A tryptophan sits on a helix of DNA polymerase III subunit chi from Burkholderiales, just ahead of a loop carrying aspartates and a phenylalanine. This patch was the target site for a 63-residue minibinder. All structures and binding outcomes here were predicted by computer, and none was measured.

Target sequence: MTATRVDFHTQVNDKIHYSCRLIRKARAANCRIIVLIDNQEQAKILDQALWSLSDADFLPHLMLNDPLARHTPILIATEINQDQELPHRDLLLNLSHQVPVNFAEFNRVIEVVAKEERDAAEARLRFRQYQQFGVKPSHTIASTT

Starting binder: MSEKALRKFGKNPKTPPEVRKAMKSLYKMFRQTDDEDEEEVIEKVLIELNAKLEELMEEEANQ

Structure prediction before any mutation:
């Protein structure tokens, strides 16, 4: 089986806005997404951003622990437990400070890293963690494209 | 909205944008309801709409 692909998108100006663009692109390719984000306050901001799209472009989304999670292509989580059955395996979009221990269950992980030095420093730690797990992560500078 | 009306609402959309609009309305209703019977009906209609969306998108790809 193919190992999980990990891509770091760095120097992002607005993590939420950039994530909405990534989610739209992934959904156009029929990928199902789990978004891992630090806390409920940030999860609410992402939720509102996804709702602000036009009705014709609506991106269906719920929290991972919702009863309808299995039937909803975009799921938002503030934590992912190692023994949790995940309904989606296509893409993990990581906006959090952690690497979930079960990241390898996904086909692809996208790490979104802001310009701020604190976020970048934390991301360098996660980059090393992926390497320690045997992954060779890629790096793309988001703001130049 | 009654069960009969919800099921008819799920069958009316004919294009991908119409299906997405209907799905948005149903997700909004799902968030607002405390009625487990209504939640169950909404879930069933959303499963049907998602399958319809996939079918319609597949038809467009084959043109």
């Amino acid at each position: 089986m193919t190992a999980t692909r990990v891509d770091f998108h760095t120097q992002v100006n607005d993590k939420i806005h950039y994530s909405c663009r990534l989610i739209r692109k992934a959904r156009a390719a029929n990928c199902r997404i789990i978004v891992l984000i630090d806390n409920q306050e940030q999860a609410k901001i992402l939720d509102q951003a996804l709702w602000s799209l036009s009705d014709a472009d609506f991106l269906p989304h719920l929290m991972l622990n919702d009863p309808l999670a299995r039937h909803t292509p975009i799921l938002i989580a503030t934590e992912i437990n190692q023994d949790q059955e995940l309904p989606h395996r296509d893409l993990l979009l990581n906006l959090s400070h952690q690497v979930p221990v079960n990241f390898a269950e996904f086909n692809r992980v996208i790490e979104v890293v802001a310009k701020e030095e604190r976020d970048a420093a934390e991301a360098r730690l996660r980059f090393r963690q992926y390497q320690q797990f045997g992954v060779k992560p890629s790096h793309t500078i988001a703001s130049t494209t | 909205m009654s069960e009969k009306a919800l099921r008819k609402f799920g069958k009316n959309p004919k294009t991908p944008p119409e299906v997405r609009k209907a799905m948005k309305s149903l997700y909004k209703m799902f968030r607002q309801t405390d009625d487990e019977d209504e939640e169950e009906v909404i879930e069933k209609v959303l499963i049907e709409l998602n399958a319809k969306l996939e079918e319609l998108m597949e038809e467009e790809a084959n043109q």

The binder began with its second helix lying across the target's Trp51 and the loop from Leu53 to Pro60, while its third helix met the target's Leu68 and His71. Each variant was made from the current lead, the best design up to that point, and compared with it. Mutations always refer to the binder.

## Variant 1: positions 27 and 30

With Tyr27→Ser and Phe30→Tyr introduced, predicted binding weakened sharply. Binder Tyr27 had nestled among the target's Trp51, Phe58, Pro60, Leu62 and Thr72, hydrogen bonding to the last, while Phe30 had rested on target Asp66 and Leu68. The variant could not be placed reliably. Serine is probably too small to replace a ring in that largely hydrophobic hollow, though the mutations were not separated.

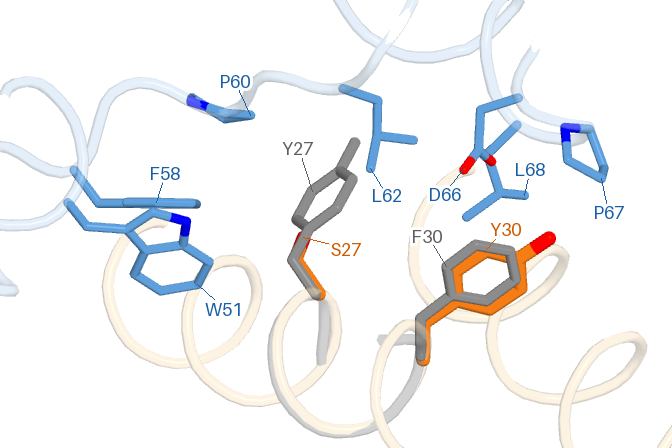
Tyr27→Ser and Phe30→Tyr overlaid on the starting pose, with old side chains gray, new ones orange, and target residues including Trp51, Phe58 and Leu68 blue. Throughout, dashed lines are the polar contacts of just the one model drawn; the text goes by what most predictions agree on, which may be fewer bonds.

## Variant 2: positions 24 and 28

According to the prediction, Lys24→Ala with Lys28→Arg made the binder far worse at holding the target. Binder Lys24 had hydrogen bonded to the backbone of target Trp51 and Leu53, formed a salt bridge with Asp55, and lain against Trp51 and Phe58. Binder Lys28 had also touched Trp51. No dependable pose emerged. Alanine has neither lysine's reach nor its charge, making it the likelier cause.

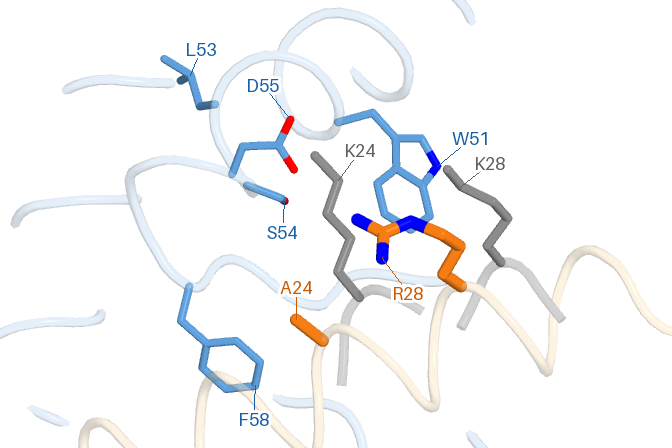
Lys24→Ala and Lys28→Arg beside target Trp51, Leu53, Asp55 and Phe58.

## Variant 3: positions 20, 27 and 30

I'd call Arg20→Tyr, Tyr27→Arg and Phe30→Ile together a heavy loser for predicted binding. Binder Arg20 had leaned on target Ala56 and Asp57, and the new pose was too uncertain to interpret. Removing both aromatic rings and putting a charge in Tyr27's hydrophobic seat were plausible liabilities.

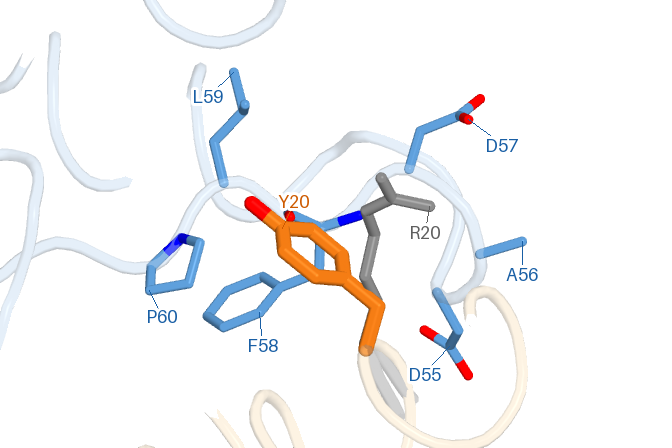
Arg20→Tyr overlaid on the earlier pose, near target Ala56, Asp57 and Phe58.

## Variant 4: positions 21 and 30

The annotation for Lys21→Arg with Phe30→Tyr was strongly affinity-enhancing, as predicted. Binder Tyr30 kept phenylalanine's contacts with target Asp66 and Leu68, reached Leu62, and hydrogen bonded to Asp66. A ring tipped with a hydroxyl suits a spot where leucines border an acid. Binder Arg21 stayed on target Asp55, gaining a backbone-to-backbone hydrogen bond there while leaving Ala56.

Either mutation could have driven the gain, and both entered the current lead. Tyr30's presence here also pointed to Ser27 as the problem in variant 1.

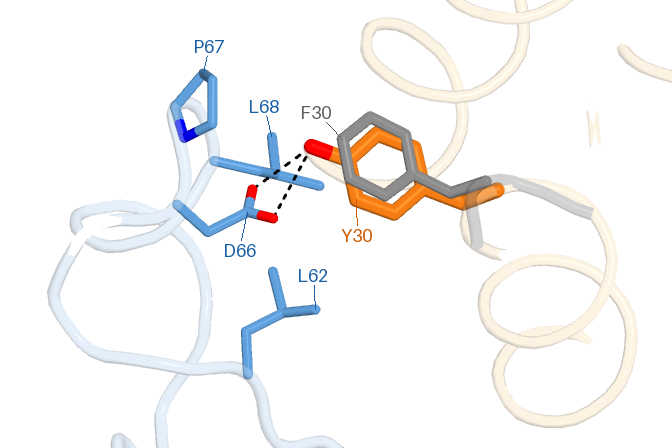
Phe30→Tyr beside target Leu62, Asp66 and Leu68.

## Variant 5: positions 20 and 21

When Arg20→Lys and Arg21→Pro were introduced, modelled binding fell steeply. In the current lead, binder Arg20 spanned target Ala56, Asp57 and Phe58, but lysine kept only Phe58. Pro21 lost hold of target Asp55, and binder Lys24 traded its backbone bond to target Trp51 for others along the loop. Proline lacks a backbone NH and may have distorted the helix.

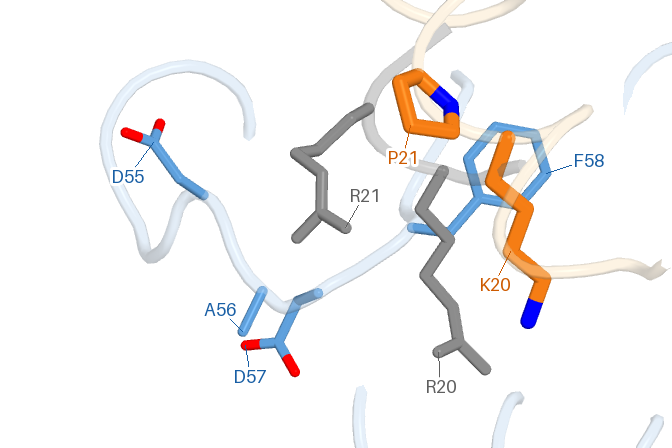
Arg20→Lys and Arg21→Pro along the target loop from Asp55 to Phe58.

## Variant 6: positions 21 and 46

The prediction had Arg21→Met with Leu46→Ala making the binder much worse at gripping the target. Binder Met21 made no lasting contact where arginine had held target Asp55. Ala46, on the third helix, still touched target Leu68, but the pose shifted and binder Pro17 and Arg20 left target Ala56. Losing a positive charge near the acidic loop, or bulk beside Leu68, could have loosened the fit.

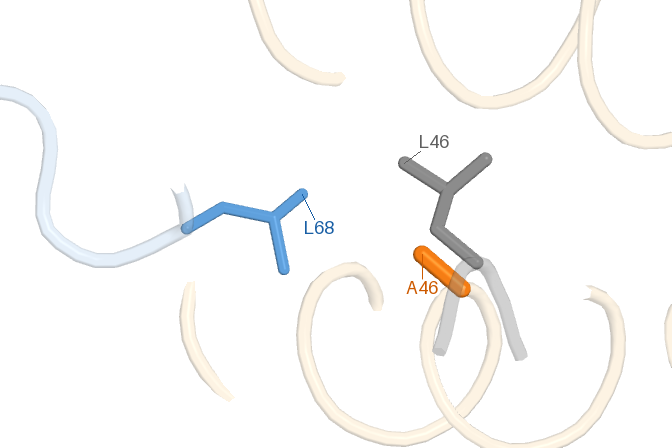
Leu46→Ala beside target Leu68.

## Variant 7: positions 43, 57 and 61

I'd count Glu43→Ala, Met57→Ile and Ala61→Leu as a predicted winner for binding. All lay on the binder's third helix. Leu61 reached target Ala29, where alanine had made no steady contact. Ile57 kept methionine's contact with target Asn30 but lost Ala28, and Ala43 stayed on target Leu68. Added hydrophobic reach and one less charge beside a leucine may each have helped. All three were carried into the current lead.

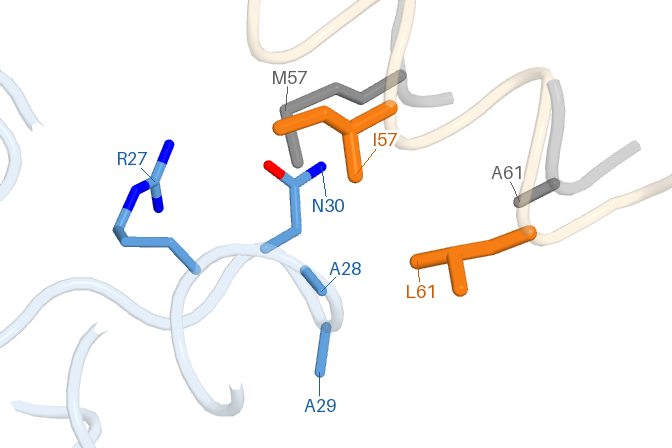
Met57→Ile and Ala61→Leu near target Ala28, Ala29 and Asn30.

## Variant 8: positions 23 and 50

Met23→Val with Asn50→Thr earned a predicted annotation of strongly affinity-reducing. Binder Met23 had covered target Phe58 and Pro60, whereas valine reached only Phe58. Binder Asn50 had hydrogen bonded to the backbone of target His71, which threonine merely grazed. Binder Lys24 also slipped off target Trp51. The shorter, branched replacements probably lacked the reach, and they favor helices less too.

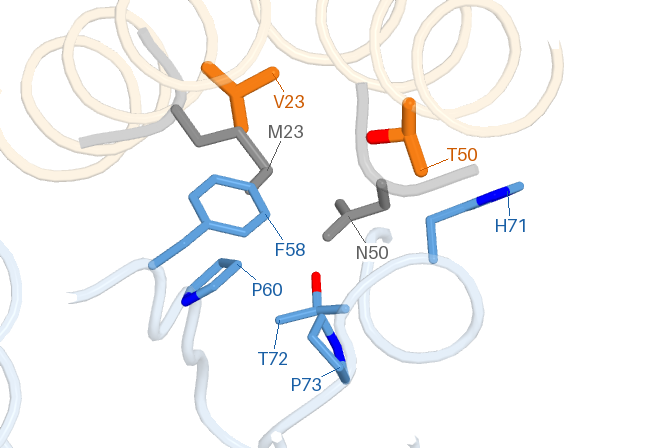
Met23→Val and Asn50→Thr with target Phe58, Pro60 and His71.

## Variant 9: positions 21, 24 and 43

Once Arg21→Glu, Lys24→Tyr and Ala43→Trp went in, expected binding dropped severely. No trustworthy pose remained to inspect. The binder had exchanged both positive residues contacting target Asp55 for an acid and a ring, so repulsion was plausible. Tryptophan might also have crowded target Leu68.

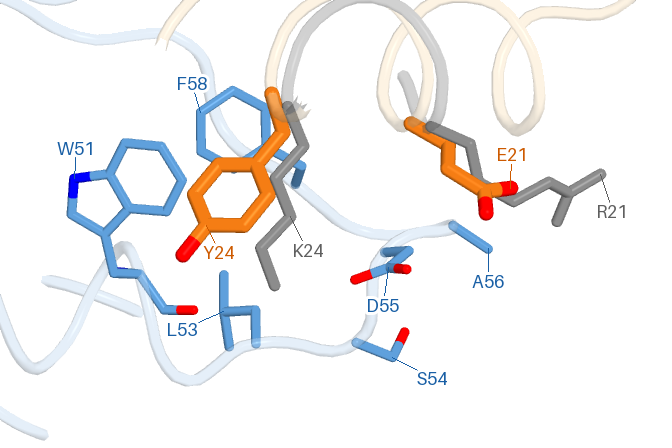
Lys24→Tyr and Arg21→Glu overlaid on the earlier pose, near target Trp51, Asp55 and Phe58.

## Variant 10: positions 20, 23 and 50

By the prediction, Arg20→Lys, Met23→Leu and Asn50→Val left the binder far less able to hold the target. Binder Lys20 and Leu23 kept target Phe58 but gave up Ala56, Asp57 and Pro60 between them. Val50's side chain could not hydrogen bond to target His71. Binder Lys24 lost both target Trp51 and its salt bridge to Asp55. As in variant 8, seemingly mild swaps came with a disturbance at an unmutated residue.

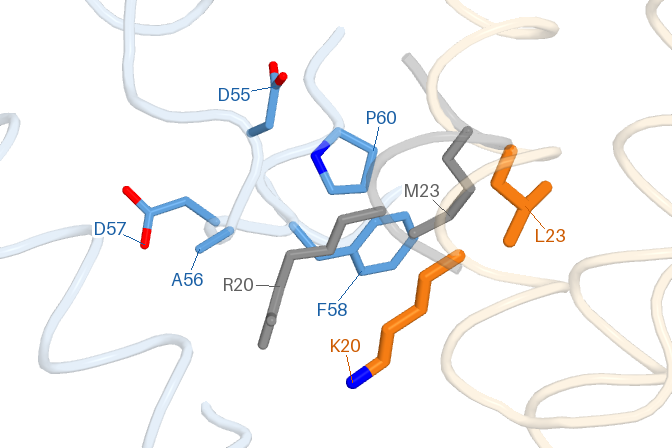
Arg20→Lys and Met23→Leu near target Asp57, Phe58 and Pro60.

## Variant 11: positions 24 and 54

I'd rate Lys24→Glu with Glu54→Asp a major loser in predicted binding. Binder Glu24 hydrogen bonded to target Ser54 but abandoned lysine's contacts and brought negative charge close to Asp55, which now paired with binder Lys28. Binder Glu54 had made a backbone hydrogen bond with target Asn30 and a salt bridge with Arg32, and the shorter aspartate kept neither. Charge reversal and lost reach may both have mattered.

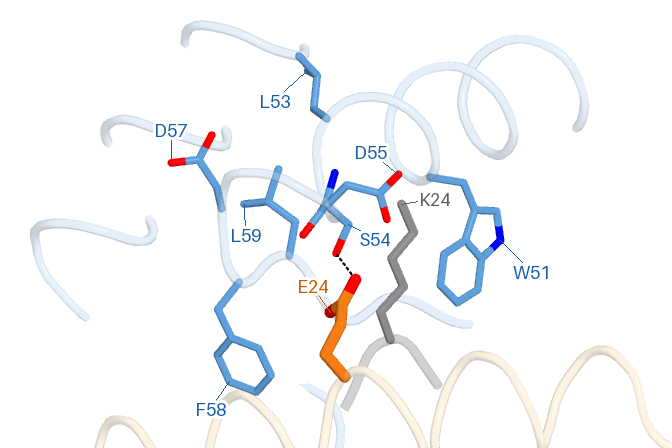
Lys24→Glu among target Trp51, Ser54 and Asp55.

## Variant 12: positions 17 and 61

For Pro17→Phe with Leu61→Ile, the computed annotation was affinity-neutral. Binder Phe17 added target Asp55 to proline's contact with Ala56, and Ile61 touched target Ala29 as leucine had. Binder Arg20 let go of target Asp57. These peripheral positions seemed tolerant of other hydrophobic residues, but neither mutation was kept.

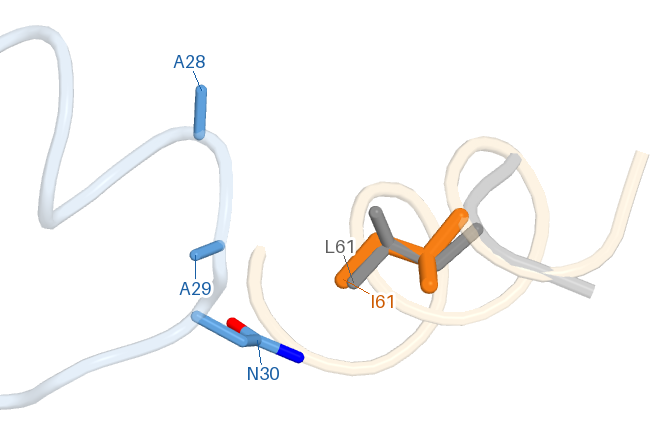
Leu61→Ile beside target Ala28, Ala29 and Asn30.

## Variant 13: positions 30 and 31

Introducing Tyr30→Met and Arg31→Ala weakened predicted binding greatly. Binder Met30 retained target Leu68 but lost Leu62 and the hydrogen bond to Asp66. Binder Arg31 had formed a salt bridge with target Asp47, lain against Trp51 and hydrogen bonded to His61, including its backbone. Alanine did none of this. Stripping neighboring positions together probably left this end of the helix poorly supported.

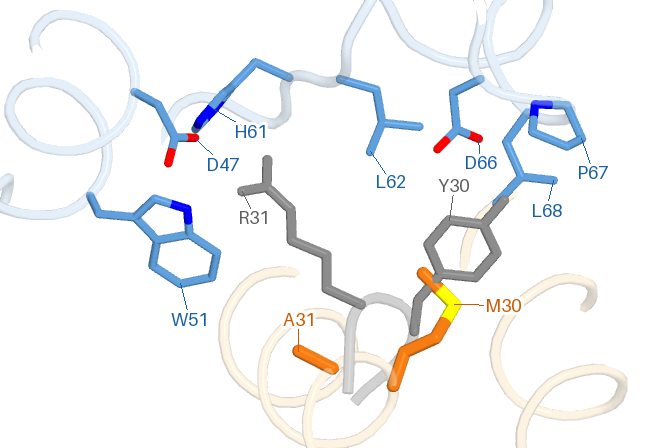
Tyr30→Met and Arg31→Ala with target Asp47, Trp51, His61, Asp66 and Leu68.

## Variant 14: positions 17, 31 and 57

As modelled, Pro17→Lys, Arg31→Lys and Ile57→Arg made the binder much poorer at holding the target. Binder Lys31 preserved only the salt bridge to target Asp47, and Lys17 hardly met target Ala56. Binder Arg57 hydrogen bonded to the backbone of target Arg27 and Ala28, but sat near Arg27's like charge. Binder Glu54 and Leu61 lost their partners, suggesting that this stretch of the third helix had been displaced.

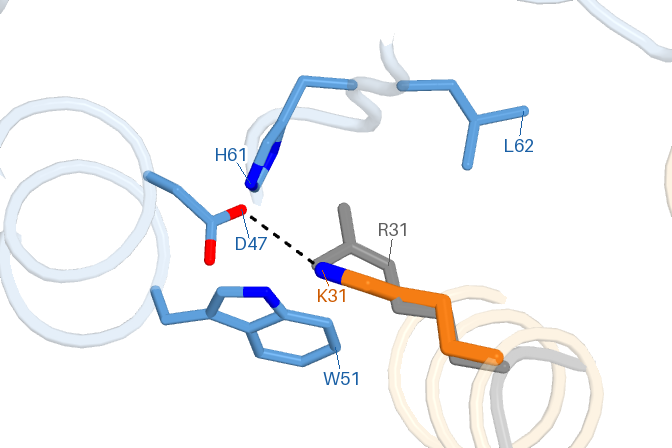
Arg31→Lys near target Asp47, Trp51 and His61.

## Variant 15: positions 12 and 55

I'd call Asn12→Lys with Glu55→Arg a winner for predicted binding. Neither position, on the binder's first and third helices respectively, touched the target steadily before or after, so contacts did not explain the gain. The added positive charge might have complemented the site's aspartates from a distance. Both mutations joined the current lead.

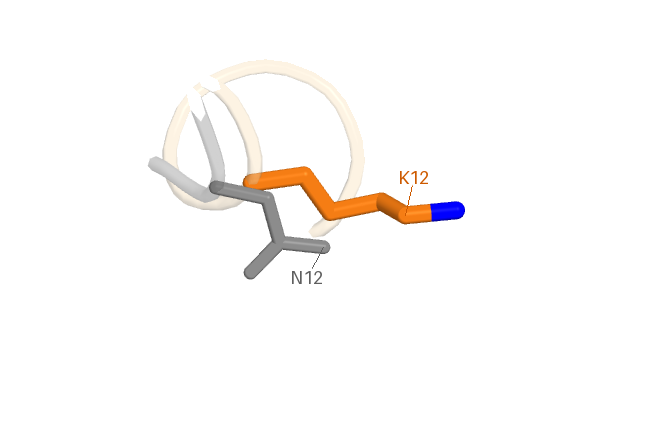
Asn12→Lys, with no target residue near enough to be drawn.

## Variant 16: positions 20 and 24

The predicted annotation for Arg20→Val with Lys24→Tyr was severely affinity-reducing. The binder again had no reliable placement. Both long, positive side chains had lain along the target loop containing Asp55, Asp57 and Phe58. Valine and tyrosine could supply packing, but presumably could not replace the charges or lysine's bonds to the target backbone.

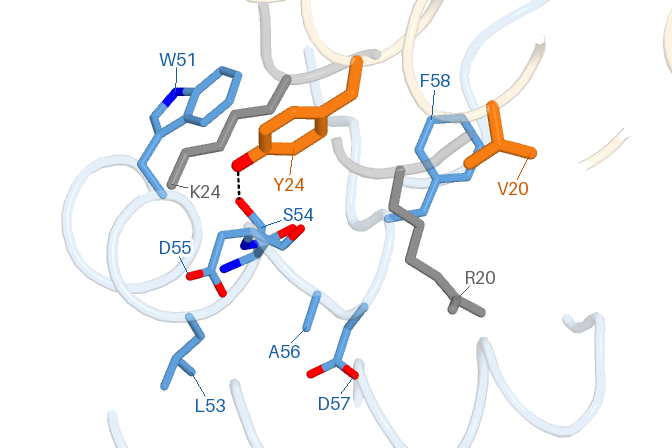
Lys24→Tyr and Arg20→Val by target Trp51, Asp55, Asp57 and Phe58.

## Variant 17: positions 31 and 58

With Arg31→Gln and Glu58→His in place, predicted binding stayed about the same. Binder Gln31 rested on target Leu62, giving up arginine's links to Asp47, Trp51 and His61. Binder His58 only brushed target Asn30, to which glutamate had hydrogen bonded. The contacts did not explain why so much could be lost so cheaply. Arg31 was apparently replaceable, which cautioned against blaming its loss alone for variants 13 and 14. The current lead was retained.

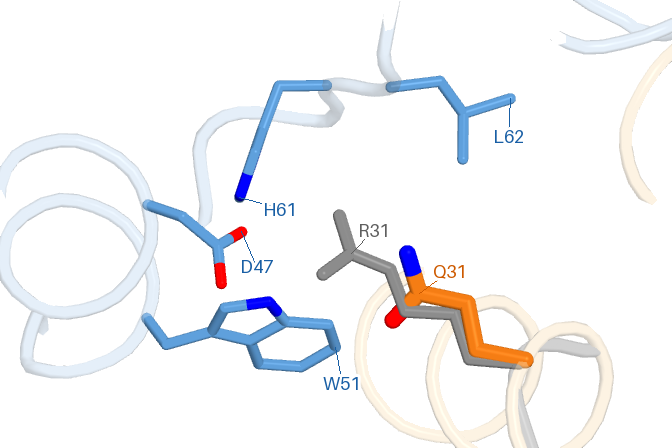
Arg31→Gln near target Asp47, Trp51, His61 and Leu62.

## Variant 18: positions 17, 31 and 47

According to the prediction, Pro17→Gly, Arg31→Gly and Ile47→Phe left the binder far worse at holding the target. Binder Pro17 had only skimmed target Ala56, while Ile47 had sat against target Leu68 and His71. No credible pose was found. The glycines may have destabilized the second helix, or phenylalanine may have been too bulky for isoleucine's place.

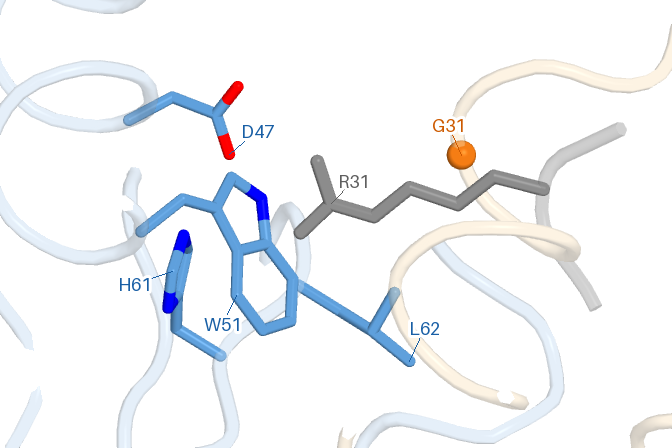
Arg31→Gly beside target Asp47, Trp51 and His61.

## What the target wants

The best design was variant 15, which combined Asn12→Lys, Lys21→Arg, Phe30→Tyr, Glu43→Ala, Glu55→Arg, Met57→Ile and Ala61→Leu. It was predicted to bind far better than the starting design, with a confidently modelled interface.

Final binder: MSEKALRKFGKKPKTPPEVRRAMKSLYKMYRQTDDEDEEEVIAKVLIELNAKLERLIEEELNQ

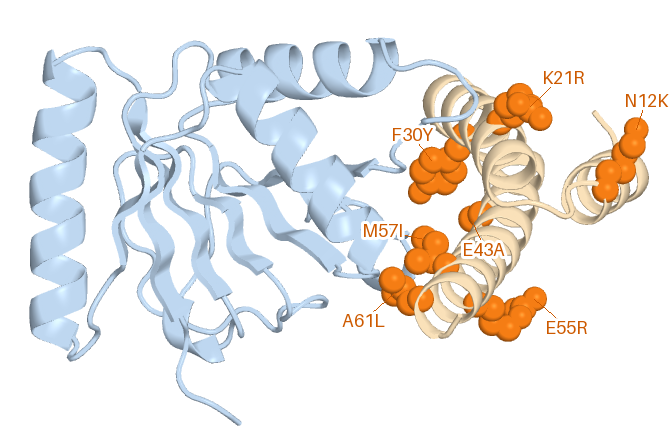
The whole final complex, with the target pale blue, the binder pale orange, and side chains that differ from the start as orange spheres.

Mutations always came in groups, so preferences at single positions remain inferences. On the binder's second helix, the predictions favored Tyr27 in the hollow around target Trp51, Phe58 and Pro60, with Met23 reaching Pro60 and Tyr30 joining Leu62 and Leu68 to Asp66. They favored long, positive side chains along the target's acidic loop: Arg20, Arg21 and especially Lys24, which tied Asp55 to the nearby backbone. Binder position 31 accepted arginine or, in one pairing, glutamine.

On the third helix, the predictions favored nonpolar residues at 43, 46 and 47 against target Leu68, and at 57 and 61 near target Asn30 and Ala29. They also favored keeping binder Asn50 for the backbone of target His71, and Glu54 for target Arg32.

The predictions argued against acids facing target Asp55, a positive charge beside target Arg27, losing the rings at binder positions 27 and 30, proline or glycine within the second helix, and side chains too short to reach their partners.